# Side-chain swaps in an antibody Fv designed against SixA

Target, the phosphohistidine phosphatase SixA: MIQLVLARHAKSDWADEGLADHDRPLNERGRRDAPQVARAVSRRGVRPEVLLSSTALRAATTAEAFAAEFEVEVTQRADLYLADPPQLLAAAREAGADEVMVVAHDPGMSELVSRLADRDVRMVTCAVAIFTWHDGTWDDVDATAPDAFELLTP

Starting Fv, numbered sequentially along each chain: VH: QVQLVQSGAEVKKPGSSVKVSCKASGYTSTGREINWVRQAPGQGLEYLGIIDTEVGNTNYNEKFKGRVTITADKSTSTAYMELSSLRSEDTAVYYCARLILVDPSPKTSYAVWGQGTMVTVSS VL: DVVMTQSPLSLPVTLGQPASISCRSSQSLDDDDGETRLYWFQQRPGQSPRRLIYQVSKRSSGVPDRFSGSGSGTDFTLKISRVEAEDVGVYYCMQRYEARRTFGQGTKLEIK

Computed backbone of the complex, before any changes:
Amino acid sequence: MIQLVLARHAKSDWADEGLADHDRPLNERGRRDAPQVARAVSRRGVRPEVLLSSTALRAATTAEAFAAEFEVEVTQRADLYLADPPQLLAAAREAGADEVMVVAHDPGMSELVSRLADRDVRMVTCAVAIFTWHDGTWDDVDATAPDAFELLTP
Amino acid sequence: QVQLVQSGAEVKKPGSSVKVSCKASGYTSTGREINWVRQAPGQGLEYLGIIDTEVGNTNYNEKFKGRVTITADKSTSTAYMELSSLRSEDTAVYYCARLILVDPSPKTSYAVWGQGTMVTVSS
Amino acid sequence: DVVMTQSPLSLPVTLGQPASISCRSSQSLDDDDGETRLYWFQQRPGQSPRRLIYQVSKRSSGVPDRFSGSGSGTDFTLKISRVEAEDVGVYYCMQRYEARRTFGQGTKLEIK
């Protein structure tokens, strides 16, 4: 079984225009939404073995809320900052596990989710897409249709 | 006063590479996010990409992926843009820019552009 | 990538009259993560571009109040309430989506 869990970071704060994009924090809504969605994902029985995140503050902070719920550590990857679909998939495959979560950014996240789901999916902030291949390996990801797809939003 | 000073004009043959430098100076002399934009003669602005000089991460316009490389040297406050496999249509003025800066007093947002570097690709 | 389309591409205007420049994006710029990030730049003849408007409607430092920006979704507008001789140049919209950026093709404003 392969389970790929794809999440867009929670809502960020734009109040400080002078901050570099990488350092932009979550806003109040984002700080509320991340733990709520993490609980919702957990209640679905989802338990990633590996949790990857972009190094961007908004992504890493979102990932920490999921990490607390799943009792795993966040592994930050610089190549997940603003990653496109091939970069997102490569990071997941390199994790060395069958159940992997990735927290990163749009438009790459929406593009990948749409590609795997074979329809237009717009990932709002803190949206989580869950893909399952019951009898697959990583060779089946992005090569065959998933057996299951779920989308959770805050 | 933030300034971006670019390297001088270059003449290149098709198939070669060019590397343009952009040195930041002034009150906040380490320009964190450096953008690269070009303008072919008589044409509009075309975005190439960005580097976060503190983290080293880059993001490139899809059109230039595989040909453009943006780097930075924090010790000299200098960013670089290298464009490979040059073609005649790459003849343009190349700019570095800080597209978002904030003056804390008064609290207003503005941009700073380098003077531009003319790159001419001809056989 | 998001494509930004400006109209008109050439805009002759009589001094003292209003001018309006349209910018349309290939997809909505209304993103769940914060305010719409649309910018307007002006390039006067022989000069580097300067930023006029950020965050759809906010004027940069030193920009006269005769310049205003508006819009949402896919449709955005730059207006000049009374065109002056110094307003001659090319105007560009630019979108920002996280760290990605693209420019419109430009609108050349000329005095009739």

All structures and outcomes here come from computational prediction, and none is measured.

## Mutant 1

What do heavy-chain Val102→Tyr and light-chain Tyr97→Asp do to the starting design?

Prediction: Modelled binding is stronger, and this mutant becomes the running best. In CDR-H3, valine touches the target's Glu17, while the larger tyrosine also reaches Gly18. In CDR-L3, aspartate stays against the target's Pro107 but gives up tyrosine's hydrogen bond and packing with Asp106. Broader coverage of the Glu17 loop may explain the gain, though neither swap is tested alone.

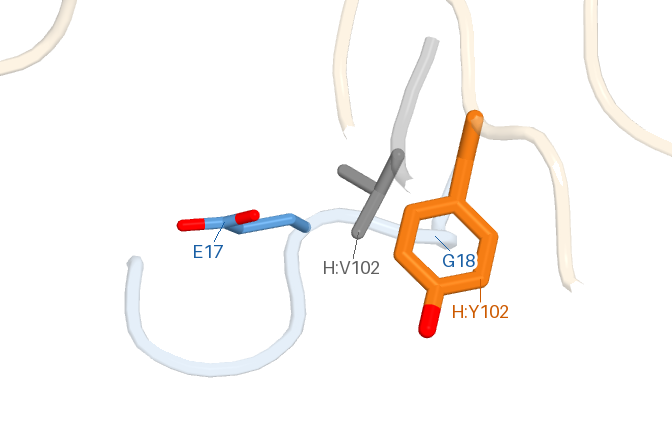
Heavy-chain Val102→Tyr, with the old side chain in gray, the new one in orange, and the target's Glu17 and Gly18 in blue. Only one of the repeated predictions is pictured each time, with dashes for its possible hydrogen bonds; the description keeps to bonds found in a majority of the models.

## Mutant 2

How does light-chain Thr36→Asn compare with the running best?

Prediction: The swap strengthens predicted binding and is kept. Neither side chain at this CDR-L1 position makes lasting contact with SixA. Elsewhere, light-chain Arg37 leaves the target's Trp14, heavy-chain Asn57 leaves its Asp79, and light-chain Asp97 comes near its similarly charged Asp106. These changes do not explain the improvement.

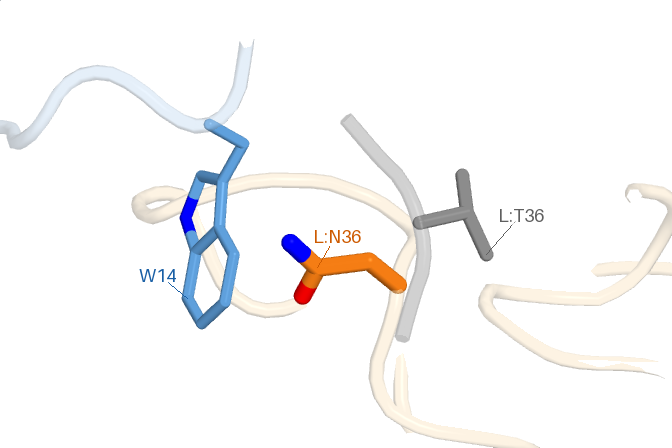
Light-chain Thr36→Asn, shown with the target's Trp14.

## Mutant 3

What follows from heavy-chain Ile100→Gln and Pro106→Thr, both in CDR-H3?

Prediction: Computed binding is stronger, so both swaps carry forward. Neither position steadily touches the target before or after. Heavy-chain Asn57 regains the target's Asp79, while light-chain Arg96 loses its contact with Trp14. More polar side chains and the removal of a proline could alter how the loop settles, but the contacts offer no clear cause.

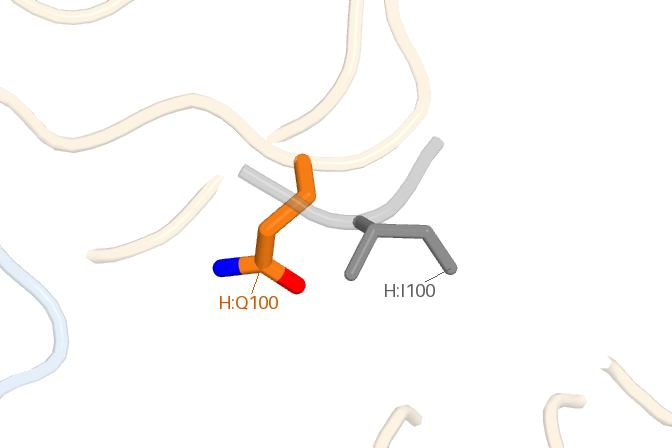
Heavy-chain Ile100→Gln, with no target residue near enough to draw.

## Mutant 4

What happens when heavy-chain Asp52→Met joins light-chain Asp97→Glu and Ala99→Gly?

Prediction: Binding is expected to be far weaker, and the running best stands. Methionine in CDR-H2 keeps the contact with the target's Tyr81 and adds Leu82. In CDR-L3, glutamate meets the target's Pro107 as aspartate does, but glycine lacks the methyl group that alanine rests on Leu82 and only grazes the surface. Heavy-chain Arg32 also loses the target's Ala20 and His22, and light-chain Asp32 loses a hydrogen bond to its Thr125. The cost may be spread across the interface.

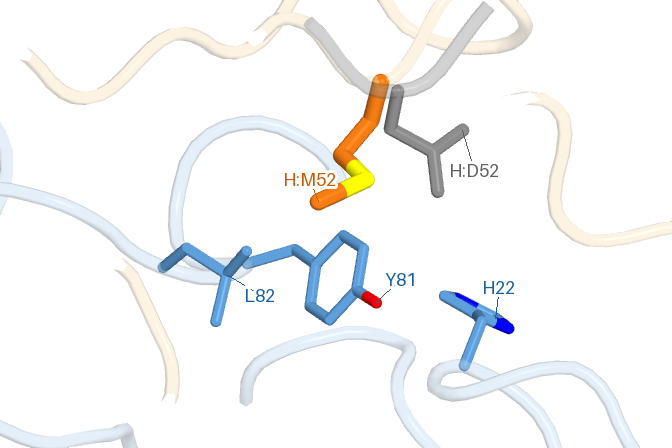
Heavy-chain Asp52→Met beside the target's His22, Tyr81 and Leu82.

## Mutant 5

What is the effect of light-chain Gly34→Ala?

Prediction: Modelled binding is essentially unchanged, and the swap is not adopted. Neither residue at this CDR-L1 position holds a contact with SixA. Neighbouring light-chain Glu35 now touches the target's Trp14, with no evident benefit.

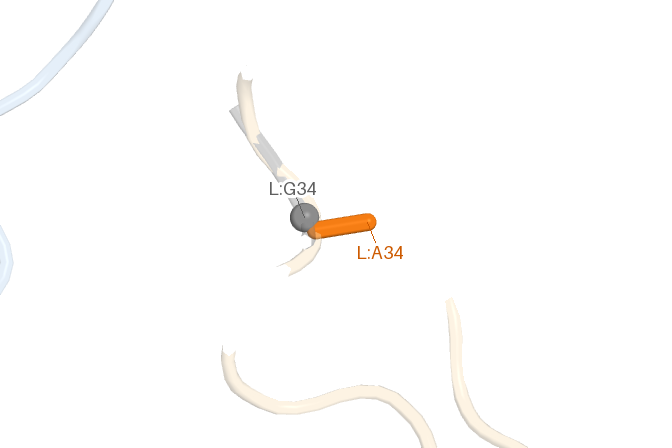
Light-chain Gly34→Ala, with no target residue within drawing distance.

## Mutant 6

How does the design fare with heavy-chain Tyr102→His and light-chain Tyr54→Leu?

Prediction: The pair weakens predicted binding and is set aside. Histidine keeps the target's Gly18 but loses Glu17. Leucine, in the light-chain framework, still lies against Glu17 but cannot replace tyrosine's hydrogen bond to it. A looser hold on this glutamate is a plausible cause, even though heavy-chain Ser109 now touches it.

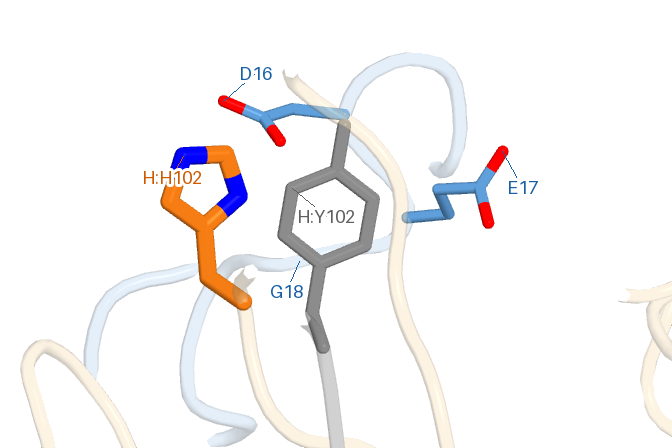
Heavy-chain Tyr102→His beside the target's Asp16, Glu17 and Gly18.

## Mutant 7

What comes of heavy-chain Asn57→Ala with light-chain Asp30→Val and Asn36→Asp?

Prediction: Stronger computed binding makes this the running best. In CDR-H2, asparagine hydrogen-bonds to the backbone of the target's Ala78 and Tyr81 and touches Asp79, whereas alanine simply sits against Tyr81. In CDR-L1, position 30 loses a glancing contact with the target's Arg122, and position 36 still has no steady partner. A small nonpolar group may suit the aromatic Tyr81, but the credit cannot be divided among the swaps.

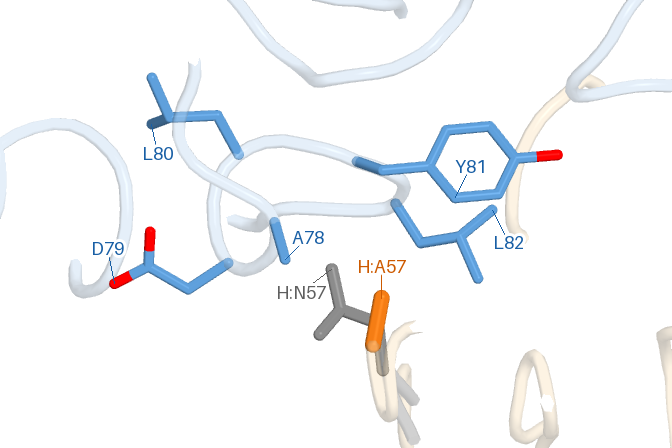
Heavy-chain Asn57→Ala beside the target's Ala78, Asp79, Leu80, Tyr81 and Leu82.

## Mutant 8

What do heavy-chain Ala57→Val and Asn59→Met do in CDR-H2?

Prediction: They make modelled binding far weaker, and neither is kept. Valine touches the target's Tyr81, as alanine does. Methionine lies against the target's Leu82 but cannot reproduce asparagine's hydrogen bonds to the Leu82 backbone and Asp84. Other contacts rearrange, with heavy-chain Asp52 losing the target's Tyr81. The missing hydrogen bonds seem the likelier problem, although valine may contribute.

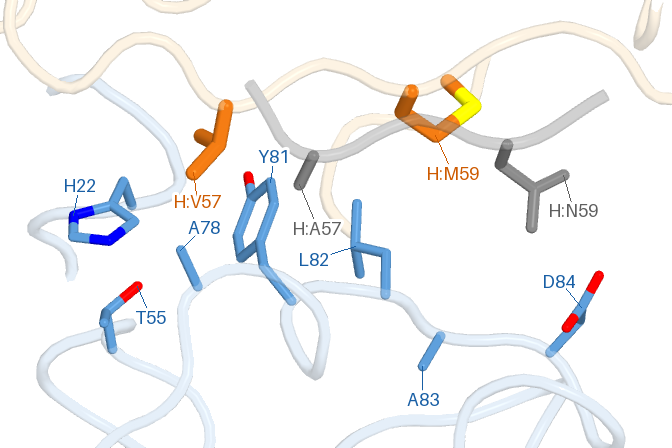
Heavy-chain Ala57→Val and Asn59→Met, with target residues including Tyr81, Leu82 and Asp84.

## Mutant 9

What if heavy-chain Arg32→Tyr is paired with heavy-chain Ala57→Phe?

Prediction: The running best stays, because predicted binding is much weaker. Arginine in CDR-H1 lies against the target's Ala20 and His22, while tyrosine finds no lasting partner. Phenylalanine reaches the target's Leu82 as well as Tyr81, but heavy-chain Asp52 loses its own contact with Tyr81. Removing a positive charge near an acidic stretch of SixA, crowding around Tyr81, or both could be responsible.

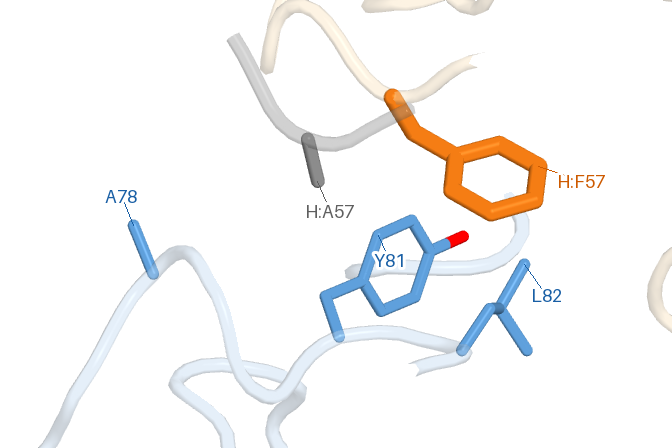
Heavy-chain Ala57→Phe beside the target's Ala78, Tyr81 and Leu82.

## Mutant 10

How do heavy-chain Asn59→Asp and light-chain Tyr54→Asp affect the design?

Prediction: Computed binding is far weaker, and both swaps are dropped. The mutant cannot be placed reliably on SixA, so its contacts are unknown. In the running best, heavy-chain Asn59 hydrogen-bonds to the target's Asp84 and Leu82 backbone, and light-chain Tyr54 to its Glu17. Each swap would put a negative charge beside an acidic residue, so repulsion is a reasonable inference.

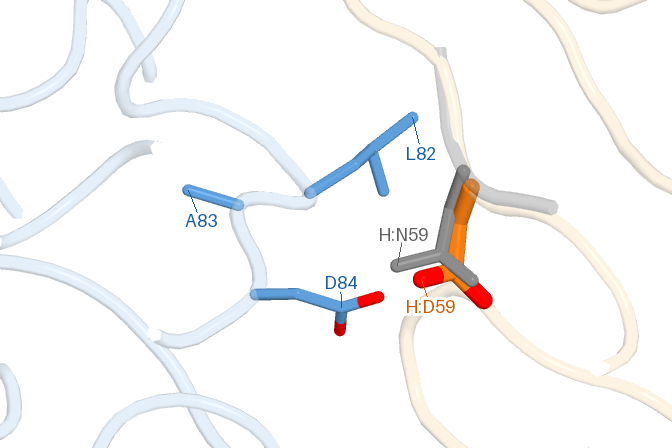
Heavy-chain Asn59→Asp, overlaid on the earlier design's pose beside the target's Leu82, Ala83 and Asp84.

## Mutant 11

What results from heavy-chain Asn59→Gln with light-chain Asp97→Val?

Prediction: Much weaker binding is expected, leaving the running best in place. Glutamine keeps the amide but is longer, and it touches the target's Leu82 without forming asparagine's hydrogen bonds. Valine loses aspartate's contact with the target's Pro107. The Fv also shifts, breaking light-chain Asp31's salt bridge to the target's Arg8 and light-chain Asp32's backbone-mediated bonds with its Lys11 and Thr125. Length may matter as much as polarity at heavy-chain position 59, though that swap is not isolated.

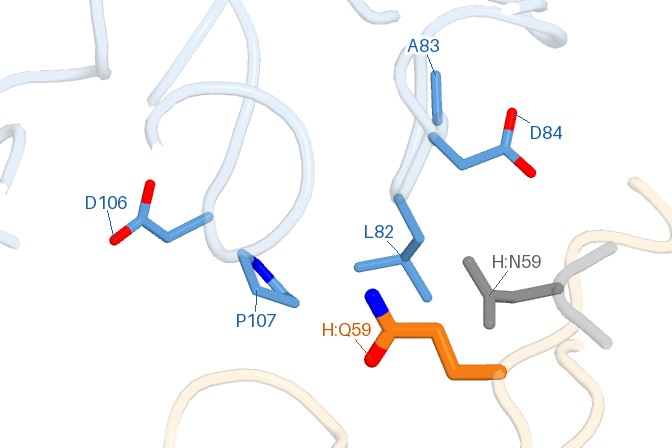
Heavy-chain Asn59→Gln with the target's Leu82, Ala83, Asp84, Asp106 and Pro107.

## Mutant 12

Where do light-chain Asp33→Thr and Arg96→Asn leave the design?

Prediction: Modelled binding weakens, so neither carries forward. Aspartate in CDR-L1 nestles against the target's His9, Ser12 and Thr125, hydrogen-bonds to Ser12 and forms a salt bridge with Arg24. Uncharged threonine merely brushes Lys11. In CDR-L3, replacing arginine removes only a faint contact with the target's Asp21, which suggests that the aspartate is the greater loss.

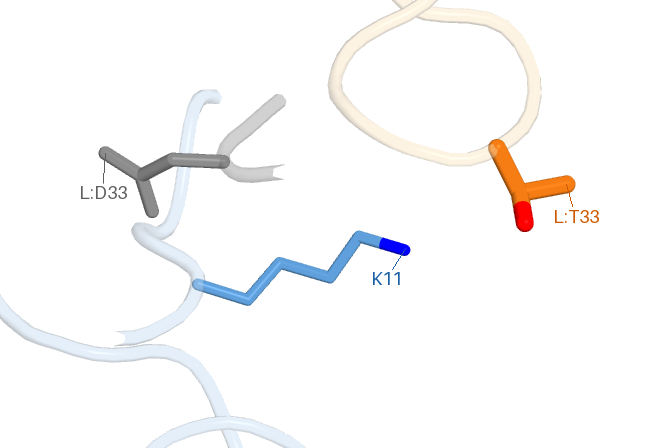
Light-chain Asp33→Thr near the target's Lys11, with the old binder overlaid on the new pose.

## Mutant 13

What about heavy-chain Arg32→Ala together with light-chain Asp33→Phe and Ala99→His?

Prediction: This combination gives far weaker predicted binding and is discarded. No trustworthy arrangement of the complex emerges, so only the old contacts offer clues. Alanine probably cannot match arginine's reach to the target's Ala20 and His22, phenylalanine cannot form a salt bridge with its Arg24, and histidine may be too bulky beside its Leu82.

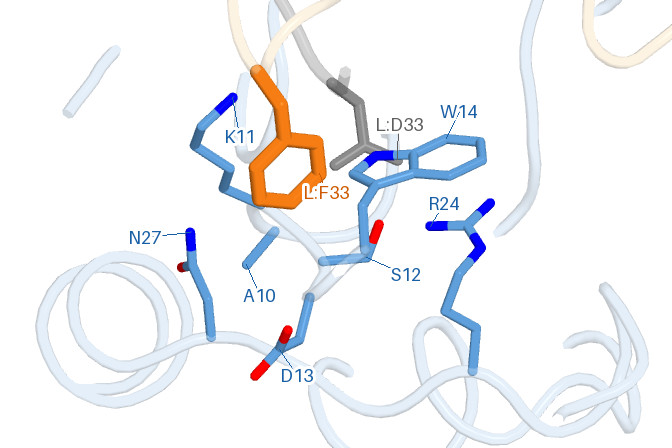
Light-chain Asp33→Phe, overlaid on the earlier design's pose among target residues including Lys11, Ser12, Trp14 and Arg24.

## Mutant 14

How does light-chain Asp33→Thr fare alongside light-chain Arg100→Gly?

Prediction: Binding is computed to be far weaker, and the running best is unchanged. Threonine exchanges aspartate's network around the target's Ser12 and Arg24 for a contact with Asn27. In CDR-L3, glycine forfeits arginine's salt bridges to the target's Asp84 and Glu111 and its contact with Pro107. The Fv moves, and heavy-chain Asn59 loses its hydrogen bonds. The drop exceeds that of mutant 12, which shares the threonine, suggesting that light-chain Arg100 is an important anchor.

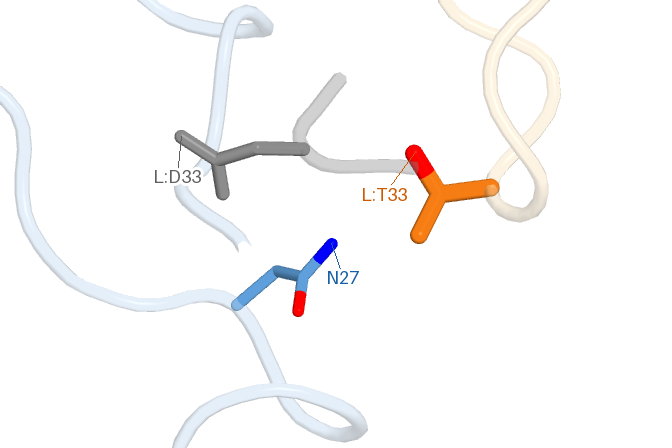
Light-chain Asp33→Thr near the target's Asn27, with the old binder superimposed on the new pose.

## What does SixA want from a binder?

The best design overall is mutant 7: VH: QVQLVQSGAEVKKPGSSVKVSCKASGYTSTGREINWVRQAPGQGLEYLGIIDTEVGATNYNEKFKGRVTITADKSTSTAYMELSSLRSEDTAVYYCARLQLYDPSTKTSYAVWGQGTMVTVSS VL: DVVMTQSPLSLPVTLGQPASISCRSSQSLVDDDGEDRLYWFQQRPGQSPRRLIYQVSKRSSGVPDRFSGSGSGTDFTLKISRVEAEDVGVYYCMQRDEARRTFGQGTKLEIK

It carries heavy-chain Asn57→Ala, Ile100→Gln, Val102→Tyr and Pro106→Thr, with light-chain Asp30→Val, Thr36→Asp (by way of asparagine) and Tyr97→Asp. Its predicted binding is far stronger than the starting design's, and its interface is modelled with confidence.

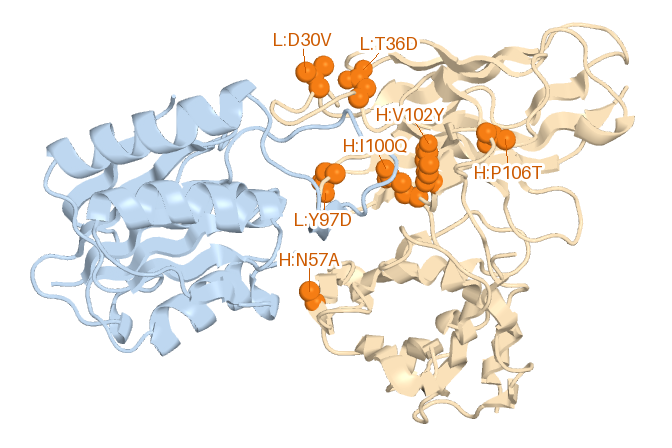
The whole final complex, with the target in pale blue, the binder in pale orange, and side chains that differ from the start as orange spheres.

The predictions favor acidic light-chain residues facing SixA's arginines: Asp31 with Arg8, Asp33 with Arg24, and Glu98 with Arg8 and Arg58. Light-chain Asp32 adds hydrogen bonds to the target's Lys11 and Thr125. Of these binder residues, only Asp33 is tested by swaps. The target's acidic side chains appear to want positive charges or hydrogen-bond donors: light-chain Arg100 for Asp84 and Glu111, heavy-chain Asn59 for Asp84, and light-chain Tyr54 and Lys58 for Glu17.

For packing, the predictions favor small side chains at heavy-chain 57 and light-chain 99, against the target's Tyr81 and Leu82. They favor larger ones, heavy-chain Tyr102 and Arg32, along the target's stretch from Glu17 to His22. They argue against removing the light-chain salt bridges, putting acids in place of the donors facing Glu17 and Asp84, or replacing heavy-chain Asn59 even with a close relative. Because these preferences come mostly from combined swaps, each remains an inference about its position.